Engineer: A lone phenylalanine sits on a target strand, near a proline-rich loop, at the site where this minibinder is modelled. The target is a Nudix hydrolase domain-containing protein from Paenibacillus.

Target sequence: MPENKLIGAAAILLNEEGHVLVVKHSYGRNNWDLPGGKAEANESARETAEREVFEETGLTVKAGKLTGIYYDPQFDMHHFVFIASVTAGQALPAPSSPEILECRFCPIGELPRPMSDFTYNRIMDAVQGSQELFHMIGPRQWLD

Starting binder, 68 residues: MEEKKGFEYRIRIEKVGEEVVGILQSRKIGSTASYYARRVAKPDTPEAEKEVREALEKVLEEAIAELQ

Backbone model:
Amino acid sequence: MPENKLIGAAAILLNEEGHVLVVKHSYGRNNWDLPGGKAEANESARETAEREVFEETGLTVKAGKLTGIYYDPQFDMHHFVFIASVTAGQALPAPSSPEILECRFCPIGELPRPMSDFTYNRIMDAVQGSQELFHMIGPRQWLD
Amino acid sequence: MEEKKGFEYRIRIEKVGEEVVGILQSRKIGSTASYYARRVAKPDTPEAEKEVREALEKVLEEAIAELQ
Repeated sequence: MPENKLIGAAAILLNEEGHVLVVKHSYGRNNWDLPGGKAEANESARETAEREVFEETGLTVKAGKLTGIYYDPQFDMHHFVFIASVTAGQALPAPSSPEILECRFCPIGELPRPMSDFTYNRIMDAVQGSQELFHMIGPRQWLD
Repeated sequence: MEEKKGFEYRIRIEKVGEEVVGILQSRKIGSTASYYARRVAKPDTPEAEKEVREALEKVLEEAIAELQ
């Protein structure tokens, strides 16, 4: 039988000081993560990242450079990560959906806890660069 | 000498569906480096607005301390 694979997308948003936007989930471990989520029908990974940023933070963004693709065999899901930028205007993020408890711009050296190694690595790959575009990921290891 | 910018704290409480939702935003004016935002939501009961406001007052105290 054919299986449907899942697509996820997330955004790296950096402010002028190079700090990254992270959001704290209201569920599970209350962990910090990149804004992002699962693709909807007829939606590209870029559109998914843009929509999820808007839904979760209220920011309108344009997804730009693809910085990595991460395959999670646990969910049979490919996660796409893009550097994104706020389109015109003075927008400050706000937790804009029930799943988001907090928003914060954080220096790369001061990322908040708890955060999964998956989230940490996506941020570092985007900011510091990676020799690999495609990654296989394992079970989450938590940075507490 | 640079002029002192100050700090901004904004609280908004509104009904959203079947909940009362409060948002606190805090930052040093002119910067996003110290930006922080917090969401509190309660079921829409007669007590909900007060409970949301009181929760956000505690968050505000924490946010002020963090910006120091």

How do they meet?

Analyst: Every structure and binding effect here is computed, not measured. The phenylalanine is the target's Phe105. The binder's fourth strand pairs with that target strand, with backbone hydrogen bonds from binder Ala37 to target Cys103 and from binder Arg39 to target Leu101. The binder's third strand lies against the target loop around Leu92 and Pro95.

Engineer: What happens with valine in place of Glu66, on the binder's helix?

Analyst: Predicted binding is about the same, so the parent sequence, meaning the best so far, stays. Glu66 forms a salt bridge with the target's Arg104, which valine only grazes. That charge pair seems to contribute little on balance.

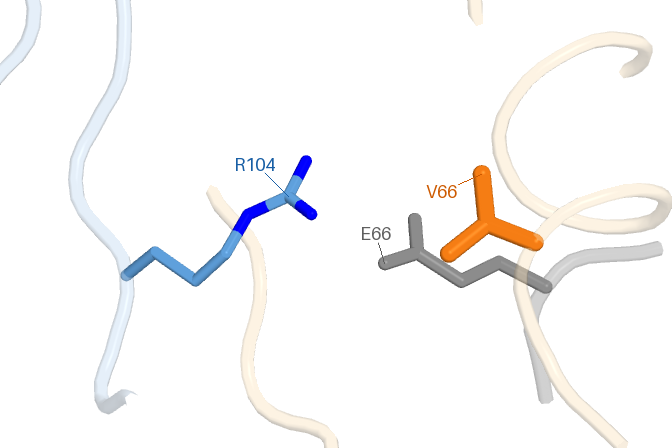
Valine in place of Glu66 near target Arg104, with the old side chain in gray, the new one in orange and target residues in blue. Dashes in these pictures mark polar contacts in a single prediction; a bond that most other predictions lack is treated as absent in the text.

Engineer: And valine in place of Ala63, on the same helix?

Analyst: The calculation shows no real preference, and the mutation is dropped. Neither residue keeps up a contact with the target. Elsewhere, binder Arg27 leaves target Leu92 and binder Arg38 leaves target Leu101, at no evident cost.

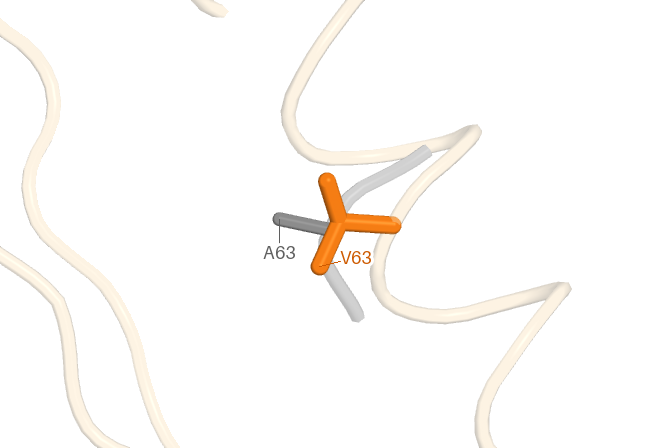
Valine in place of Ala63, with no target residue near enough to draw.

Engineer: What about valine in place of Ser26, in the third strand?

Analyst: That is predicted to improve binding, and the mutant becomes the parent sequence. Neither side chain has a lasting target contact. However, binder Gln25 gains a hydrogen bond to the backbone of target Leu92, and the backbone of binder Thr32 gains one to target Asn15, while Thr32 leaves Phe105. Valine's branched side chain suits strands, so it may steady this one and position its neighbors.

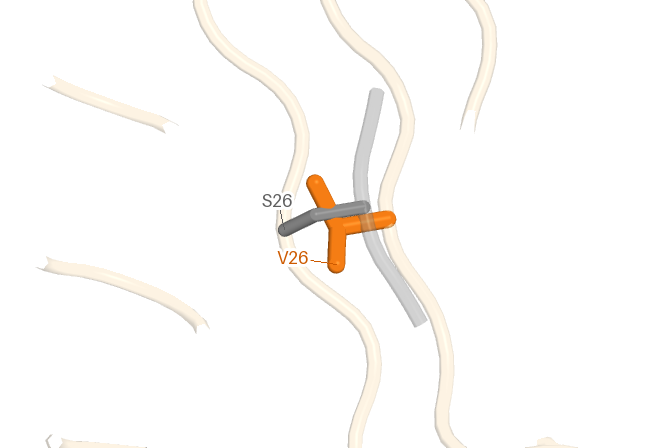
Valine in place of Ser26, with no target residue near enough to draw.

Engineer: How does alanine in place of Tyr35, in the fourth strand, fare?

Analyst: The modelled interaction is about as strong as before, and tyrosine stays. Its side chain rests against the target's Leu92, Pro93 and Phe105 and hydrogen-bonds to the Pro93 backbone. Alanine gives all that up but makes a backbone hydrogen bond with Phe105, and binder Gln25 settles against Leu92. Those gains may offset the missing ring.

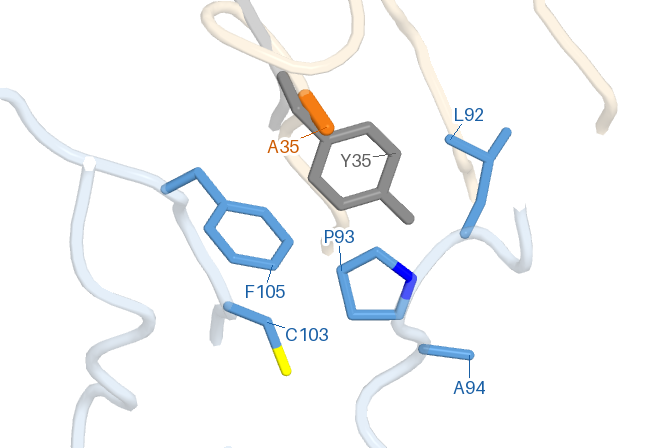
Alanine in place of Tyr35, with target Leu92, Pro93, Ala94, Cys103 and Phe105.

Engineer: Further along that strand, what does methionine in place of Arg39 do?

Analyst: It is strongly disfavored by the calculation. Arginine lies along the target's Pro95, Ser97 and Pro98. Methionine keeps the prolines and the backbone bond to Leu101, but loses Ser97. Binder Ala37 also comes away from Pro95, and a new salt bridge from binder Arg38 to target Glu102 does not compensate. Perhaps the loop suits arginine's polar, charged tip as well as its long stem.

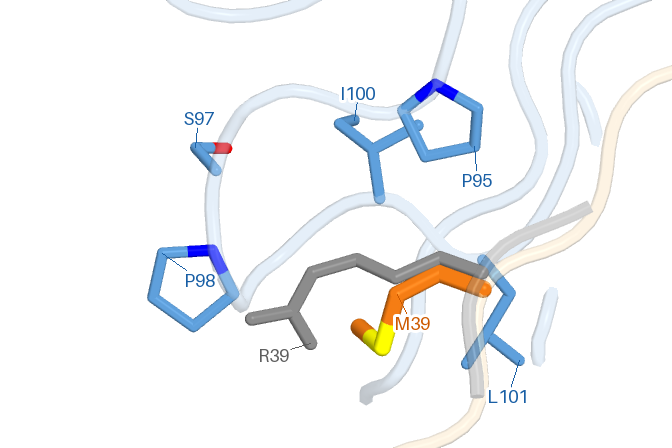
Methionine in place of Arg39, with target Pro95, Ser97, Pro98, Ile100 and Leu101.

Engineer: And asparagine in place of Arg39?

Analyst: This mutant is expected to be a much weaker binder, so arginine remains. The prediction finds no reliable placement for it, leaving no new contacts to read. Asparagine is polar but short and uncharged, and probably cannot span the target loop as arginine does.

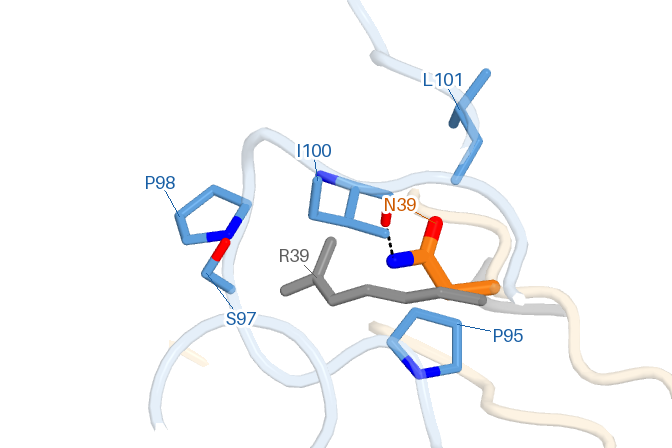
Asparagine in place of Arg39, with target Pro95, Ser97, Pro98, Ile100 and Leu101.

Engineer: What comes of leucine in place of Tyr36, also in the fourth strand?

Analyst: The modelled interaction gets stronger, and Leu36 joins Val26 in the parent sequence. Tyrosine lies against the target's Glu102 and Arg104 and hydrogen-bonds to Glu102. Leucine touches only Arg104, whose hydrocarbon stem suits a nonpolar neighbor. Binder Arg38 now forms a salt bridge with Glu102, plausibly because the ring is out of the way. The loop contacts shift too: binder Ala37 moves from target Pro95 to Ala94, Ile23 loosens from Pro95, and Gln25 loses its bond to the Pro93 backbone.

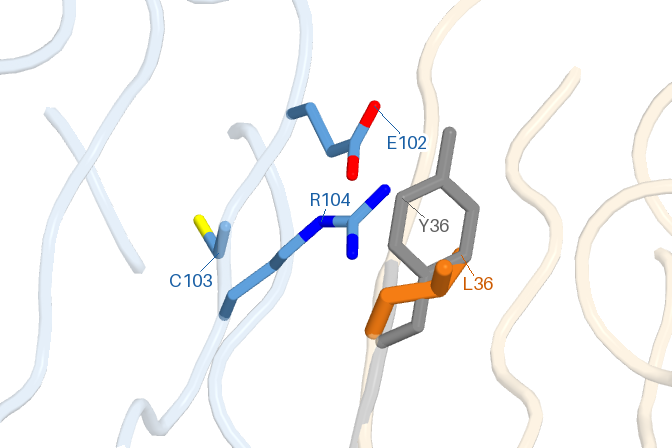
Leucine in place of Tyr36, with target Glu102, Cys103 and Arg104.

Engineer: Suppose we pair isoleucine in place of Ala37 with phenylalanine in place of Leu67.

Analyst: The pair is predicted to impair binding severely and is not kept. No dependable arrangement of the complex emerges. In the parent sequence, Ala37 sits against target Ala94 while its backbone pairs with Cys103, and Leu67, on the helix, has no regular target contact. Isoleucine could crowd the paired strands, but this mutant cannot separate the two mutations.

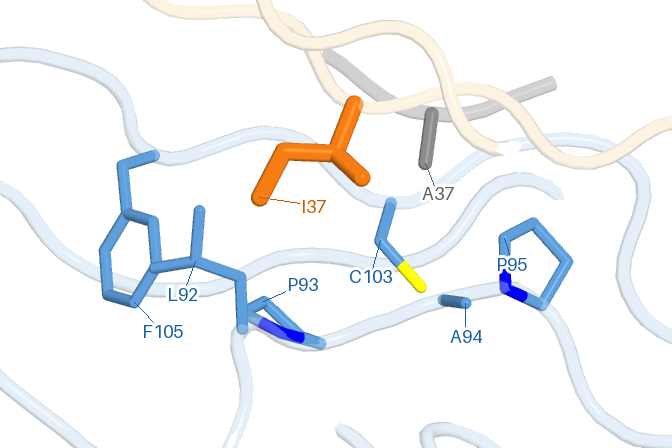
Isoleucine in place of Ala37, with target Leu92, Pro93, Ala94, Pro95, Cys103 and Phe105.

Engineer: What about tyrosine in place of Arg38?

Analyst: The calculation disfavors it, so Arg38 stays. Tyrosine lies against the target's Leu101 and Glu102, and the backbone of binder Ala33 gains a hydrogen bond to target Glu17. But the salt bridge with Glu102 is gone, which suggests that added packing does not replace a positive charge here.

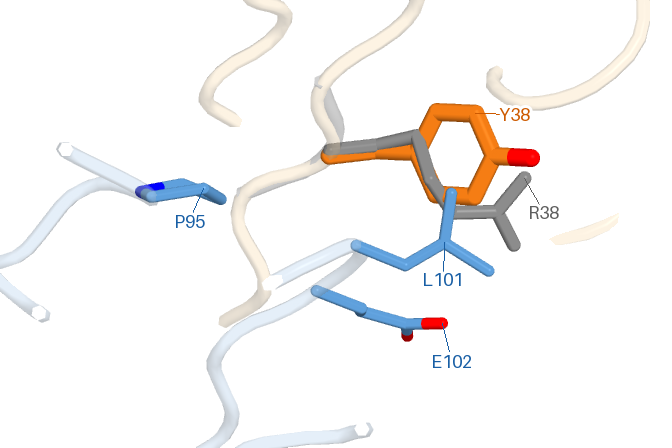
Tyrosine in place of Arg38, with target Pro95, Leu101 and Glu102.

Engineer: In the loop between the binder's third and fourth strands, how about serine in place of Thr32?

Analyst: Predicted binding hardly moves, and the parent sequence is unchanged. Both residues bond to target Asn15 through their backbone, which would explain why threonine's methyl group is dispensable. Binder Ile23 regains target Pro95, while Gln25 leaves target Ala94.

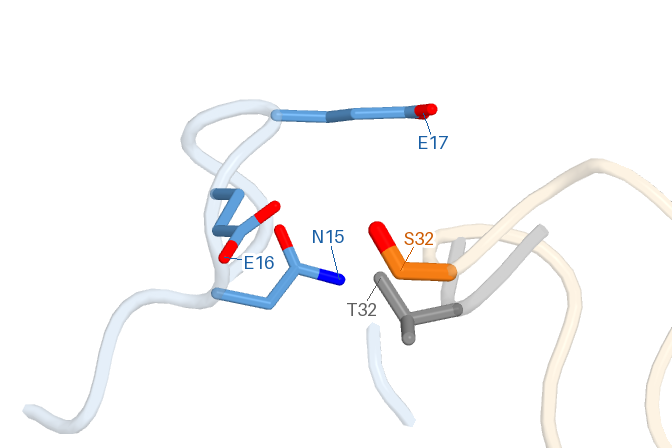
Serine in place of Thr32, with target Asn15, Glu16 and Glu17.

Engineer: Take valine in place of Ile23, in the third strand, together with leucine in place of Arg38.

Analyst: The modelled interaction gets far weaker, and neither is retained. Valine, like isoleucine, only brushes the target's Ala94 and Pro95. Leucine still touches Glu102 but cannot form the salt bridge, and binder Arg39 loses target Pro98. Losing the charge would fit the result with tyrosine, though the valine may share the blame.

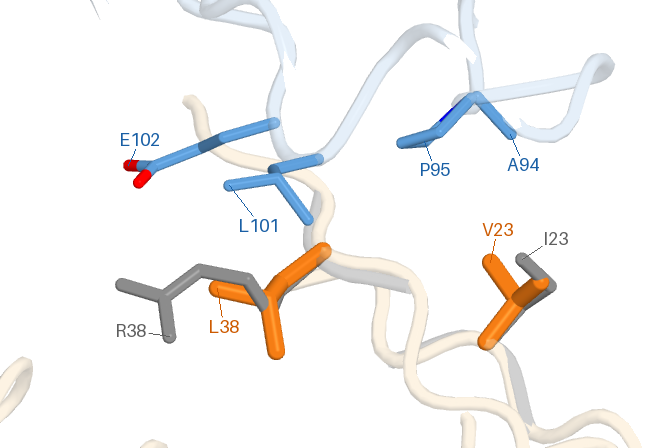
Leucine in place of Arg38 and valine in place of Ile23, with target Ala94, Pro95, Leu101 and Glu102.

Engineer: What does arginine in place of Leu36 give?

Analyst: A much weaker binder is expected, so leucine stays. The mutant has no trustworthy bound position. Leucine rests on the target's Arg104, and an arginine there would bring like charges together, with binder Arg38 also nearby. Repulsion is a reasonable inference, since uncharged tyrosine and leucine are both accommodated.

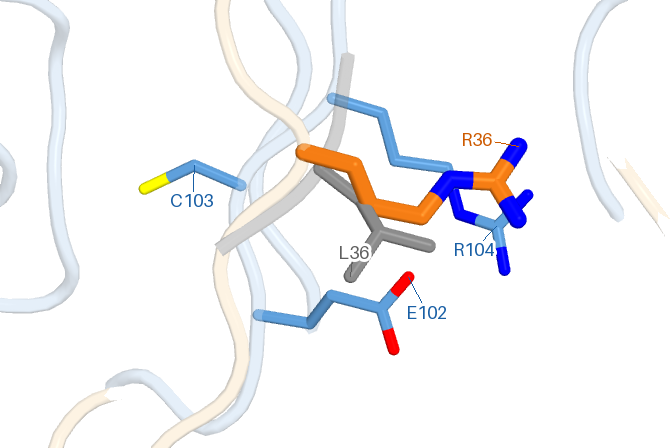
Arginine in place of Leu36, laid onto the parent's pose, with target Glu102, Cys103 and Arg104.

Engineer: And tyrosine in place of Ile23?

Analyst: It is heavily disfavored by the calculation and left behind. Isoleucine skims the target's Ala94 and Pro95, tyrosine skims only Pro95, and binder Gln25 loses Ala94. Such small changes do not explain so large a drop. The ring might disturb the binder's own packing.

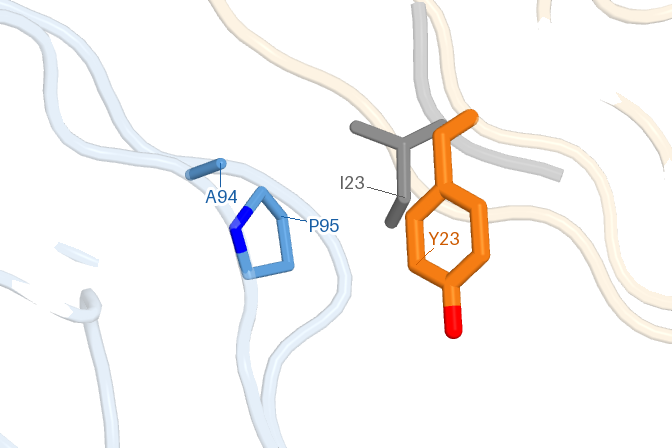
Tyrosine in place of Ile23, with target Ala94 and Pro95.

Engineer: How does leucine in place of Arg39 compare?

Analyst: It is predicted to impair binding greatly, and Arg39 stays. Leucine keeps the backbone bond to target Leu101 and touches Pro95 and Leu101, but misses Ser97 and Pro98. Taken with methionine and asparagine, this suggests that the position needs both length and a charged tip, although no salt bridge appears there.

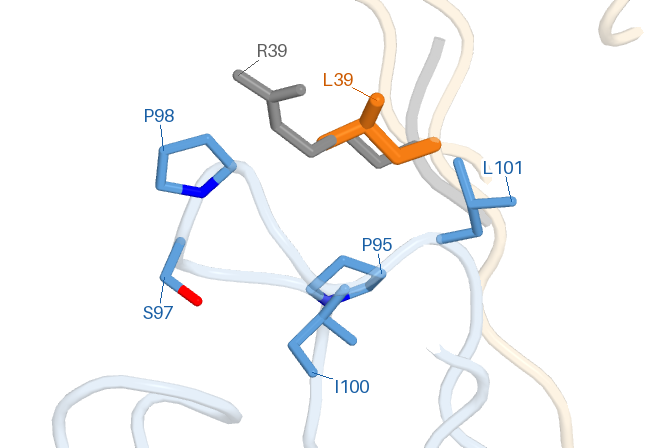
Leucine in place of Arg39, with target Pro95, Ser97, Pro98, Ile100 and Leu101.

Engineer: What about arginine in place of Ala33, in the binder's loop, plus isoleucine in place of Ala37?

Analyst: This is expected to be a far weaker binder and is discarded. Its placement is too uncertain to give contacts. In the parent sequence, Ala33 lies against target His19 and Ala37 against target Ala94, so both mutations add bulk at contact points. Both mutants carrying Ile37 lose a reliable placement, which casts suspicion on it, but it never appears alone.

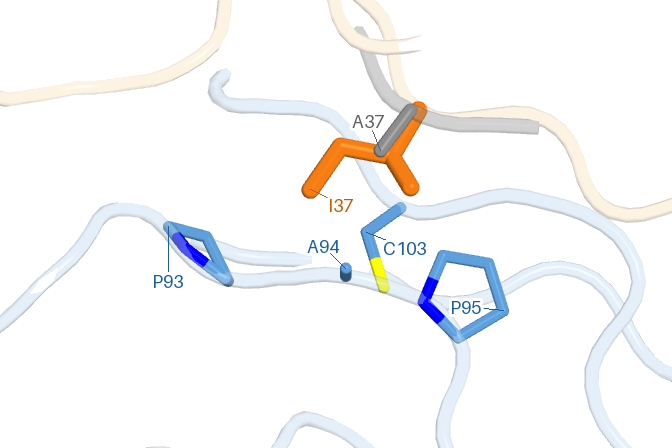
Isoleucine in place of Ala37, laid onto the parent's pose, with target Pro93, Ala94, Pro95 and Cys103.

Engineer: And leucine in place of Tyr35?

Analyst: The modelled interaction weakens sharply, so tyrosine is retained. Like alanine, leucine trades the side-chain contacts with the target's Leu92, Pro93 and Phe105 for a backbone bond to Phe105. Binder Gln25 and Ala37 both leave target Ala94. Gains from Ile23 to target Pro95, Gln25 to the Pro93 backbone and Thr32 to target Glu16 do not make up for it. Since alanine is tolerated, the lost ring cannot be the whole explanation. Leucine's branched shape may fit poorly, or the difference may lie in the parent sequence, which now carries Leu36.

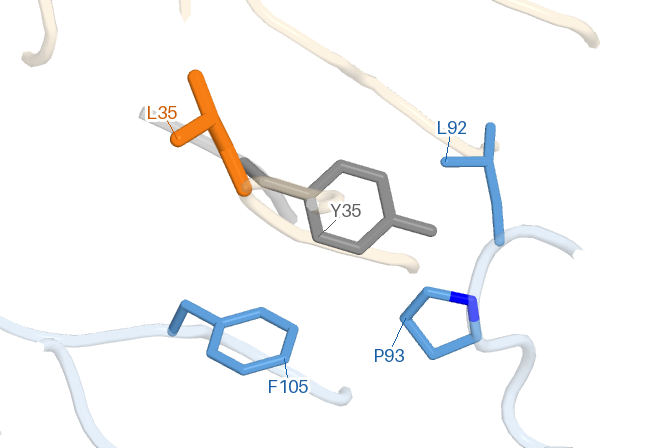
Leucine in place of Tyr35, with target Leu92, Pro93 and Phe105.

Engineer: What happens with valine in place of Arg27 and tyrosine in place of Ala33?

Analyst: The calculation strongly disfavors the combination, and it is dropped. No credible docking comes out. Valine may be too short to reach target Leu92 from the third strand as Arg27 does, and tyrosine may be too large beside target His19. Either or both could be responsible.

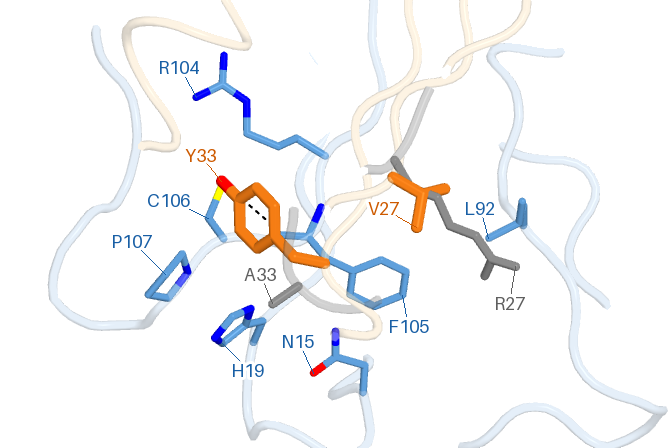
Tyrosine in place of Ala33 and valine in place of Arg27, with target residues including His19, Leu92 and Phe105.

Engineer: How about serine in place of Thr32 together with phenylalanine in place of Leu67?

Analyst: Together they are predicted to improve binding, and both enter the parent sequence. Serine keeps the backbone bond to target Asn15. Phenylalanine just reaches target Arg104, where leucine has no lasting contact. Serine alone makes little difference in the same parent, so the gain probably comes from Phe67 or from the pairing. So faint a contact hardly explains it, and better packing of the binder's helix is only a possibility.

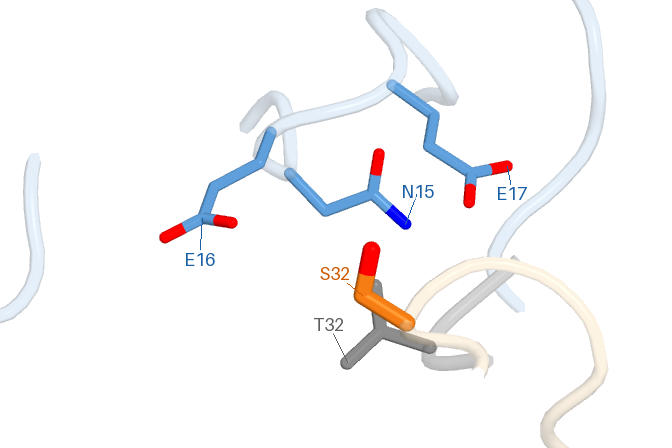
Serine in place of Thr32, with target Asn15, Glu16 and Glu17.

Engineer: Which design comes out best overall?

Analyst: That last mutant, carrying Val26, Ser32, Leu36 and Phe67. It is expected to be a much stronger binder than the starting design, and its interface is predicted with confidence.

Final sequence: MEEKKGFEYRIRIEKVGEEVVGILQVRKIGSSASYLARRVAKPDTPEAEKEVREALEKVLEEAIAEFQ

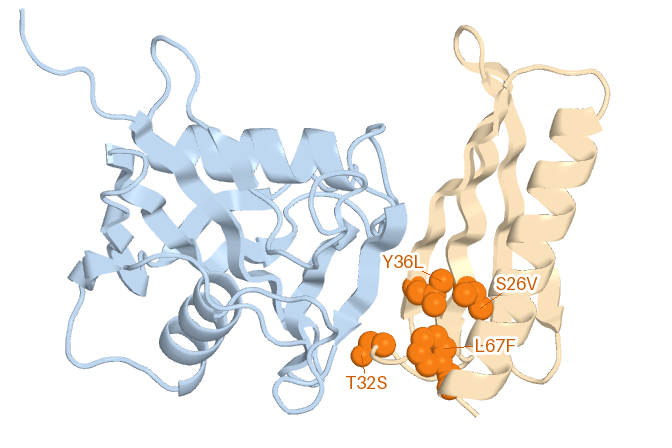
The final complex, with the target in pale blue, the binder in pale orange and side chains that differ from the start as orange spheres.

Engineer: So what does this target want from a binder?

Analyst: The predictions favor a strand paired with the target's Leu101 and Cys103 through the backbones of binder Arg39 and Ala37. Along it, they favor a long, charged arginine at 39 against the proline-rich loop, an arginine at 38 for target Glu102, and a nonpolar leucine at 36 against target Arg104. Small alanines seem safest at 33 and 37, though that evidence comes only from paired mutations. Tyr35 covers the target's Leu92, Pro93 and Phe105, with alanine tolerated in an earlier parent.

Around that strand, binder Gln25 and Arg27 hold the target loop at Leu92, and the backbone of residue 32 meets target Asn15. Valine at 26 is favored, as is phenylalanine at 67 alongside Ser32, though both make little or no target contact. The calculation argues against arginine at 36, uncharged replacements at 38 or 39, leucine at 35 and tyrosine at 23.